Side-chain choices in a minibinder for a Mor domain protein

The target is the Mor transcription activator domain-containing protein from Desulfovibrionaceae.

Target sequence: MSTSSWPPLLQELADTIGREPALVLAEEFGGVSEYIPLNAKTDHKFAKQIGMERMDILCRTYGGIWLTIPRGMNLDPKKPQIKKLLGEKSHRQIARDLGVSERYVRLVANEQPRATQGMLPGLLG

Starting minibinder sequence: MSREEVLARFRRIMHRLMERDDERAARAFRGLIYLYRYFREDPSAPVEKYEPILRRFEEILQQ

Co-folded model of the target and the binder:
């Protein structure tokens, strides 16, 4: 309730599936519209990112609609802090220090360049 | 109004609300998704009670 700087739709998602799963989806699929099936499937792209337990909750709430994932740019003040610490501390220590999962730290560490999310222009040339 | 028509209106309104970024639309979406889930999960839900509710949300889309 006190995460007042978040877009309201991202807060609703976090209230439904958890704060970190919501941030994972925002980072991986921000701006993407995706159909949410009535029943969770292990091969669904969201299930691969957040796990079947969270995917089942997502499907129970949003099943049957096309859900547009909120964009994640600068939504998590811990993301810049993680990036600053990646050259100084292990992923496990960063996760402990910032109160996030090691999985989220790895996600931030492996992000693609901000200008080329999803499609790489160089593949055409 | 049929059950299918109620579901279609829920989905259309929610989709249009997600295209907006204002707080009124976000609050409306939050309220609507709760009602949608409840309606979807109860096959015997009386459809006639949803007409005025859906009309109110459709009015929010015009603002």
């Amino acid at each position: 309730m006190s995460t007042s700087s978040w877009p309201p739709l991202l807060q609703e998602l976090a209230d439904t599936i958890g704060r970190e799963p919501a941030l994972v989806l925002a980072e991986e699929f921000g701006g993407v519209s995706e159909y949410i099936p009535l029943n969770a499937k292990t091969d669904h792209k969201f299930a691969k990112q957040i796990g079947m337990e969270r995917m089942d909750i997502l499907c129970r709430t949003y099943g049957g609609i096309w859900l547009t994932i909120p964009r994640g740019m600068n939504l998590d003040p811990k993301k810049p802090q993680i990036k600053k610490l990646l050259g100084e501390k292990s992923h496990r220590q960063i996760a402990r220090d910032l109160g996030v999962s090691e999985r989220y730290v790895r996600l931030v560490a492996n992000e693609q360049p901000r200008a080329t999310q999803g499609m790489l222009p160089g593949l055409l040339g | 109004m049929s059950r299918e028509e109620v579901l279609a209106r829920f989905r259309r309104i929610m989709h249009r609300l997600m295209e907006r970024d204002d707080e009124r639309a976000a609050r409306a979406f939050r309220g609507l998704i709760y009602l949608y889930r409840y309606f979807r999960e109860d096959p015997s839900a009386p459809v006639e009670k949803y007409e005025p509710i859906l009309r109110r949300f459709e009015e929010i889309l015009q603002q």

All structures and binding outcomes described here are predicted rather than measured.

The first candidate makes the edit R11W in helix 1 of the binder, where R11 hydrogen-bonds to the backbone of target G64. The edit is likely a setback relative to the parent sequence, meaning the best design so far. No reliable bound structure emerges. Tryptophan probably cannot place a hydrogen-bond donor where the flexible arginine does.

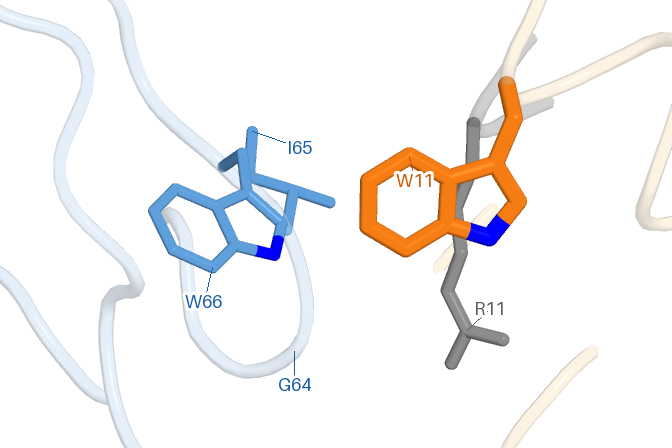
R11W near target G64, I65 and W66, with the old side chain in gray, the new one in orange and target residues in blue. In every panel, a dashed line is a polar contact in that particular model; the text goes by what most predictions agree on, which may be fewer bonds.

Y36N, in binder helix 2, replaces a tyrosine that hydrogen-bonds to the backbone of target G63 and lies against target I65. The predicted binding outlook is negative. The complex is uncertain, but asparagine seems too short to supply both interactions.

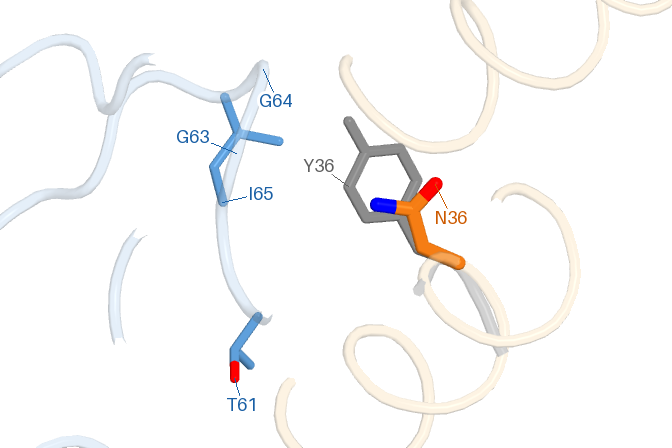
Y36N laid onto the parent's pose, with target T61, G63, G64 and I65.

A26F enlarges a helix 2 alanine that rests on target P8. Modelled affinity is diminished versus the parent sequence. The binder cannot be placed reliably, perhaps because a gap that fits a methyl group has no room for a ring.

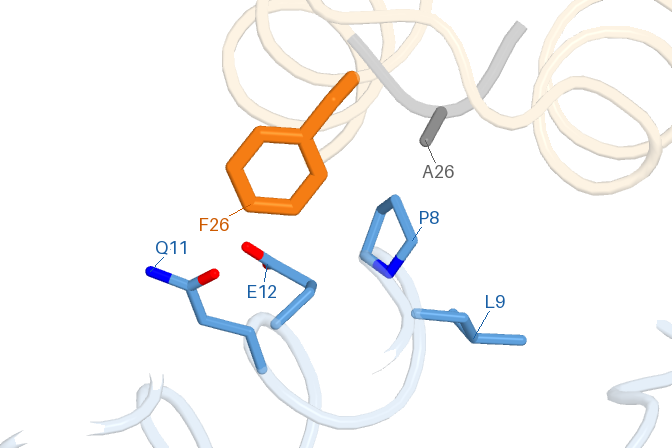
A26F beside target P8, L9, Q11 and E12.

R40W changes a helix 2 arginine that touches target L38 and hydrogen-bonds to the target backbone at R60 and G63. We would expect this candidate to bind more weakly than the parent sequence. Its contacts are unresolved, although an indole, with a single donor, is unlikely to bridge backbone carbonyls as a guanidinium group can.

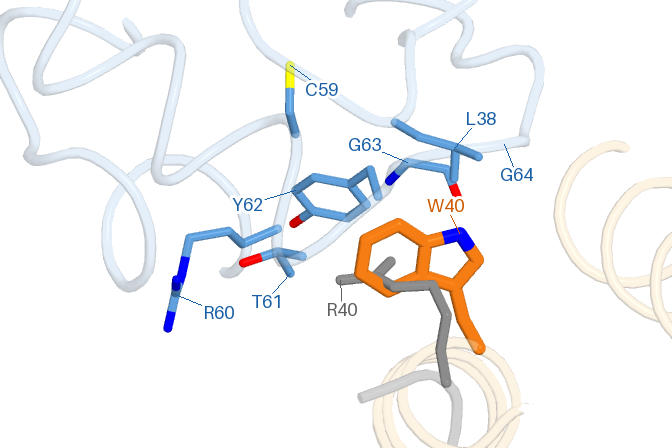
R40W with target L38 and the stretch from C59 to G64.

Y36W returns to the binder tyrosine that meets target G63 and I65. Predicted binding improves over the parent sequence, and the edit is carried forward. W36 keeps the hydrogen bond to G63 and covers target G64 as well as I65. Elsewhere, binder M14, E23 and A26 gain contacts with target I65, P8 and L9, respectively. Unlike asparagine, tryptophan combines a donor with a broad ring surface, which probably suits this patch.

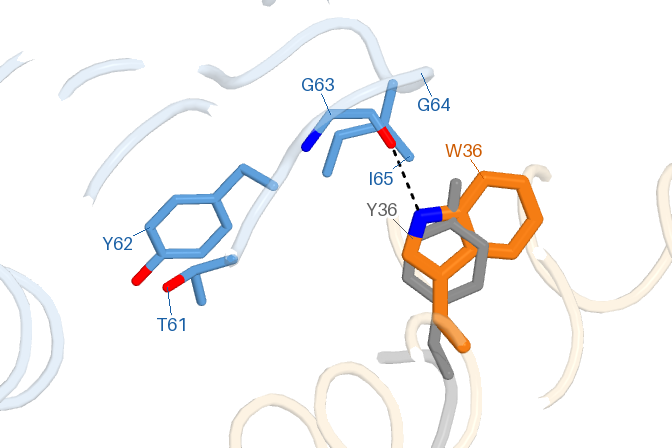
Y36W with target residues T61 through I65.

D21G removes the side chain of a binder loop aspartate that only grazes target P8. The edit is likely an improvement and joins Y36W in the parent sequence. G21 lightly brushes target P8 and L9, while binder E23 and R40 lose their packing against target P8 and G63, respectively. These contacts do not explain the gain; glycine may let the loop turn with less strain.

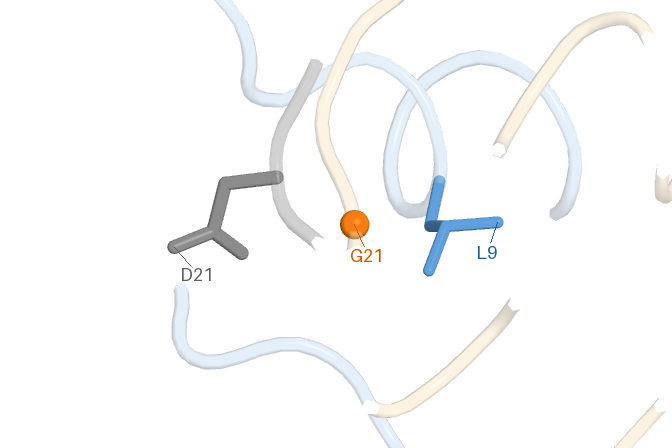
D21G near target L9.

R30Q alters a helix 2 arginine that lies against target E12 and forms salt bridges with target E12 and D15. The predicted binding outlook is strongly negative. No dependable complex is obtained. Glutamine is shorter and neutral, so the probable cost is lost charge pairing with this acidic stretch of target helix.

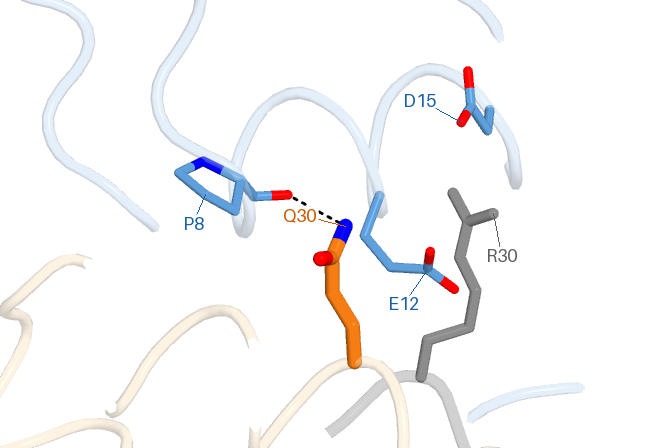
R30Q with target P8, E12 and D15.

G21L puts leucine in place of the loop glycine at the fringe of target P8 and L9. Computed affinity falls far below that of the parent sequence. The binding geometry is left in doubt, and a bulky residue may be unable to adopt the turn that glycine allows.

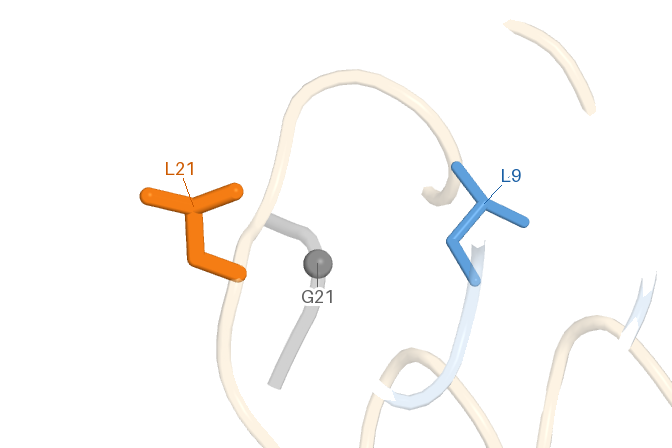
G21L near target L9.

F29M exchanges a helix 2 phenylalanine seated against target L9 and Y62. For this candidate, we would expect much weaker binding than the parent's. Its contacts cannot be assigned with confidence. Methionine is also nonpolar, which suggests that the ring's flat, rigid shape matters too.

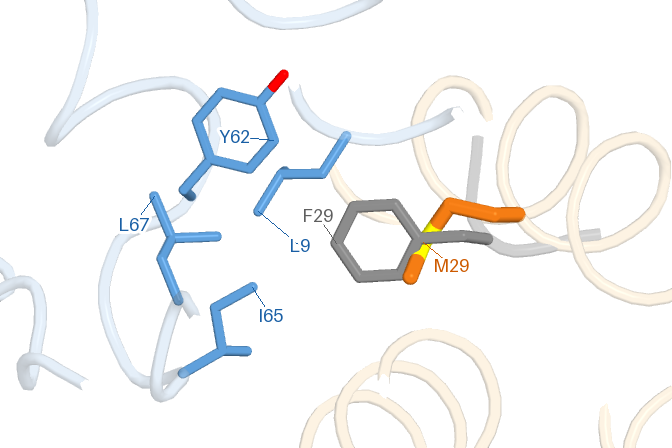
F29M among target L9, Y62, I65 and L67.

R37T shortens a helix 2 residue that hydrogen-bonds to the backbone of target R60 and leans on target T61. Predicted binding deteriorates sharply versus the parent sequence. No clear docking arrangement appears. Threonine probably cannot reach that backbone, and its beta branch may also unsettle the helix.

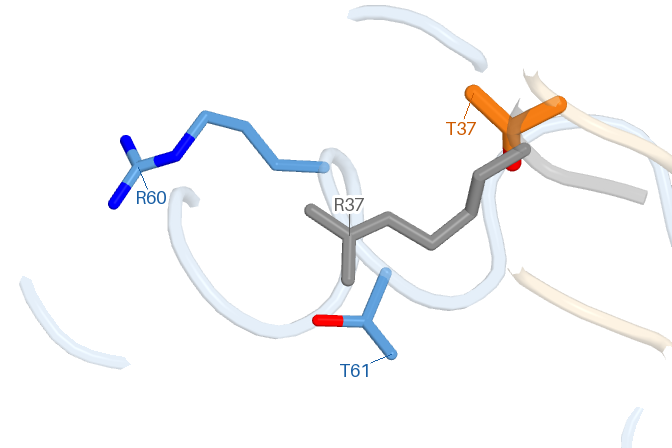
R37T beside target R60 and T61.

F29D substitutes a small, charged side chain for the binder ring that meets target L9 and Y62. It is likely a major setback. The bound structure is again uncertain. Aspartate lacks the ring, as methionine does, and presumably adds the cost of burying a charge among nonpolar groups.

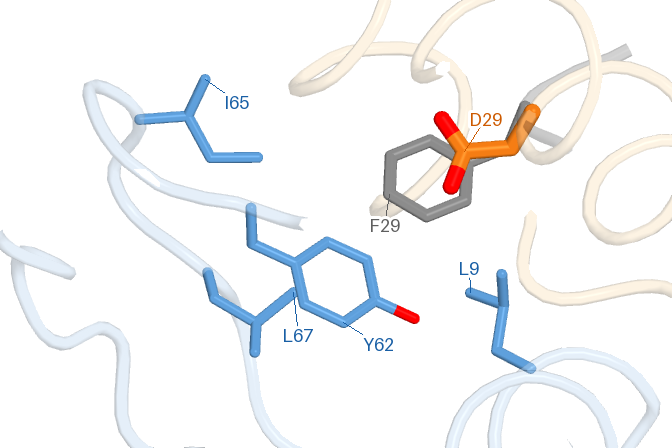
F29D laid onto the parent's pose, with target L9, Y62, I65 and L67.

R37F places an aromatic ring where the binder arginine engages target R60 and T61. The modelled outlook for binding is strongly negative, with no trustworthy placement on the target. Since both a small polar residue and a large nonpolar one fare badly, this position appears to need reach and a donor together.

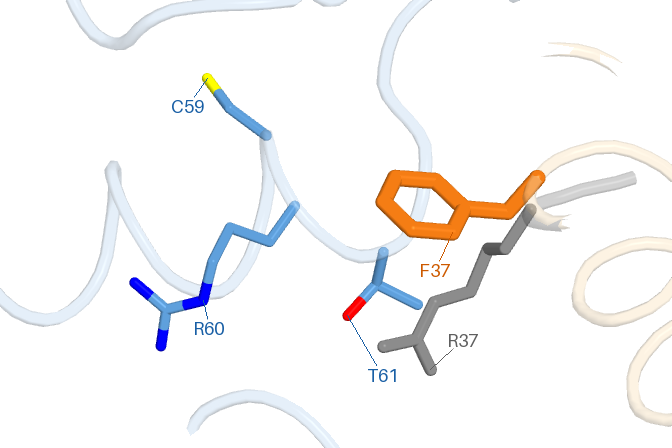
R37F laid onto the parent's pose, with target C59, R60 and T61.

G21N gives a polar side chain to the binder loop position that skims target P8 and L9. Predicted affinity is lower than the parent's. N21 makes only marginal contact with target P7 and P8, and binder E23 regains its contact with P8. With aspartate, leucine and asparagine all behind glycine, loop conformation is a more plausible explanation than direct contact.

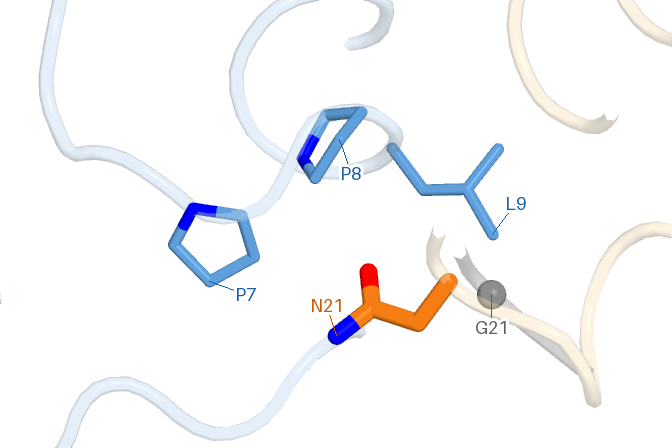
G21N near target P7, P8 and L9.

I33N replaces a helix 2 isoleucine that sits against target Y62. We would expect this candidate to bind far more weakly than the parent sequence. Its interface is unresolved, but a polar amide is probably a poor substitute for hydrocarbon against the tyrosine ring.

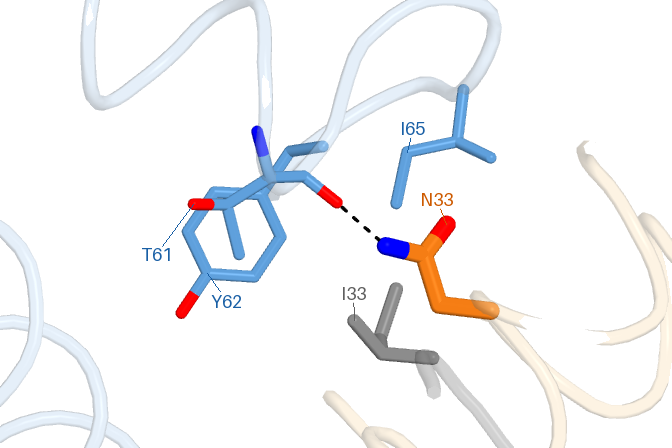
I33N with target T61, Y62 and I65.

R40F revisits the binder arginine that spans target L38, R60 and G63. Computed binding deteriorates greatly versus the parent sequence, and no convincing complex results. Phenylalanine has no side-chain donor. Taken with R40W, this suggests that aromatic bulk cannot replace arginine's hydrogen bonds to the target backbone.

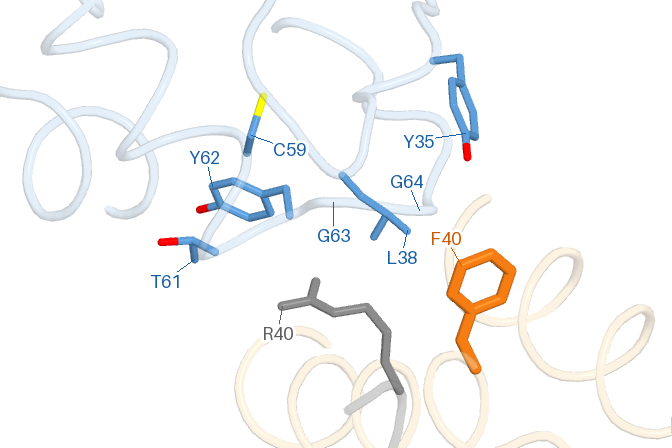
R40F with nearby target residues including Y35, L38 and G63.

A26Y introduces tyrosine at the binder alanine that now touches both target P8 and L9. The edit is likely a large setback. The binder finds no well-defined position, as with A26F, and crowding by an aromatic ring would account for both results.

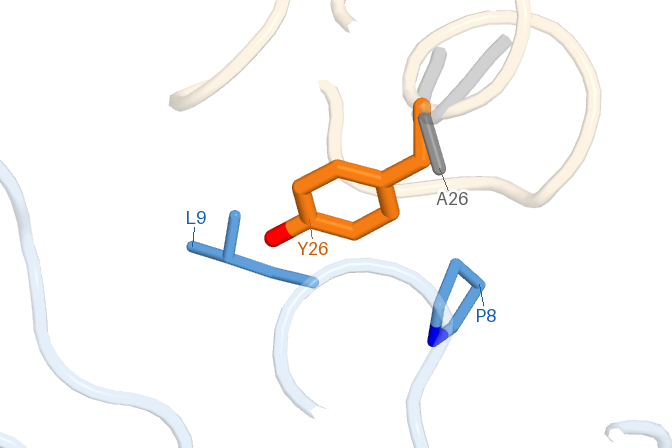
A26Y beside target P8 and L9.

M14F changes a helix 1 methionine in contact with target I65. The predicted binding outlook is positive, and the edit is kept. F14 still rests on I65, and binder E23 again meets target P8. The position gains no new partner, so the benefit may come from a rigid ring fitting the same surface more snugly.

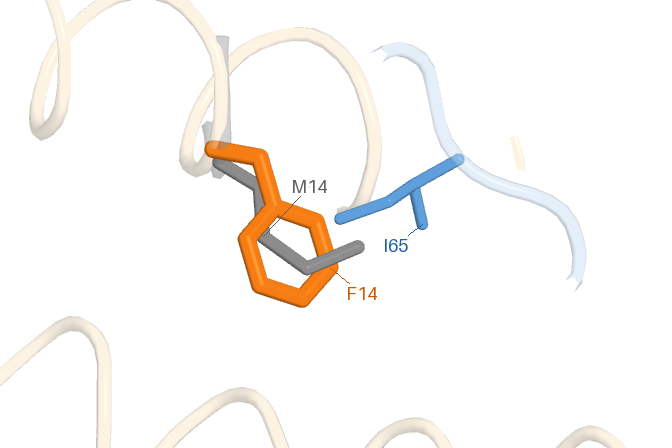
M14F beside target I65.

The best design overall carries M14F, D21G and Y36W. It has a confidently modelled interface and is predicted to bind far better than the starting sequence.

Final sequence: MSREEVLARFRRIFHRLMERGDERAARAFRGLIYLWRYFREDPSAPVEKYEPILRRFEEILQQ

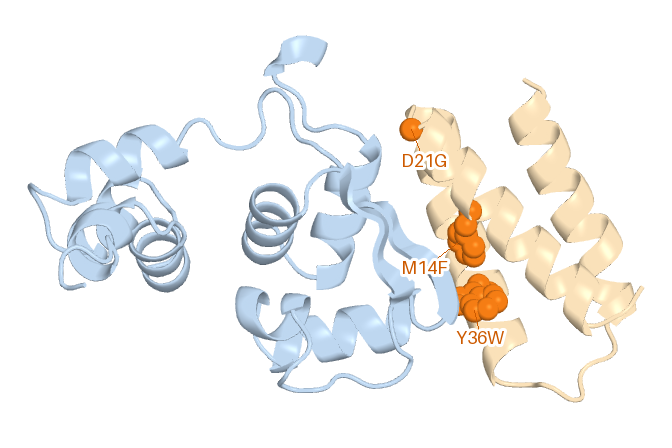
The final complex, with the target in pale blue, the binder in pale orange and side chains that differ from the start as orange spheres.

Against this target, the predictions favor a nonpolar center built mainly on binder helix 2. It calls for a small A26 against target P8 and L9, an aromatic F29 against target L9 and Y62, and an aliphatic I33 against Y62. Binder W36 adds a broad ring on target G64 and I65 along with a hydrogen bond to G63. From helix 1, an aromatic F14 covers target I65, while M18, which is not varied here, touches target L9, L67 and T68.

Around this center, the predictions favor binder arginines: R30 to pair with target E12 and D15, and R11, R37 and R40 to reach the target backbone at R60, G63 and G64. The binder loop does best with glycine at position 21. The edits to avoid are those that put a ring at binder position 26, remove the ring at 29 or 36, make 33 polar, add a side chain at 21, or trade these arginines for shorter or aromatic residues.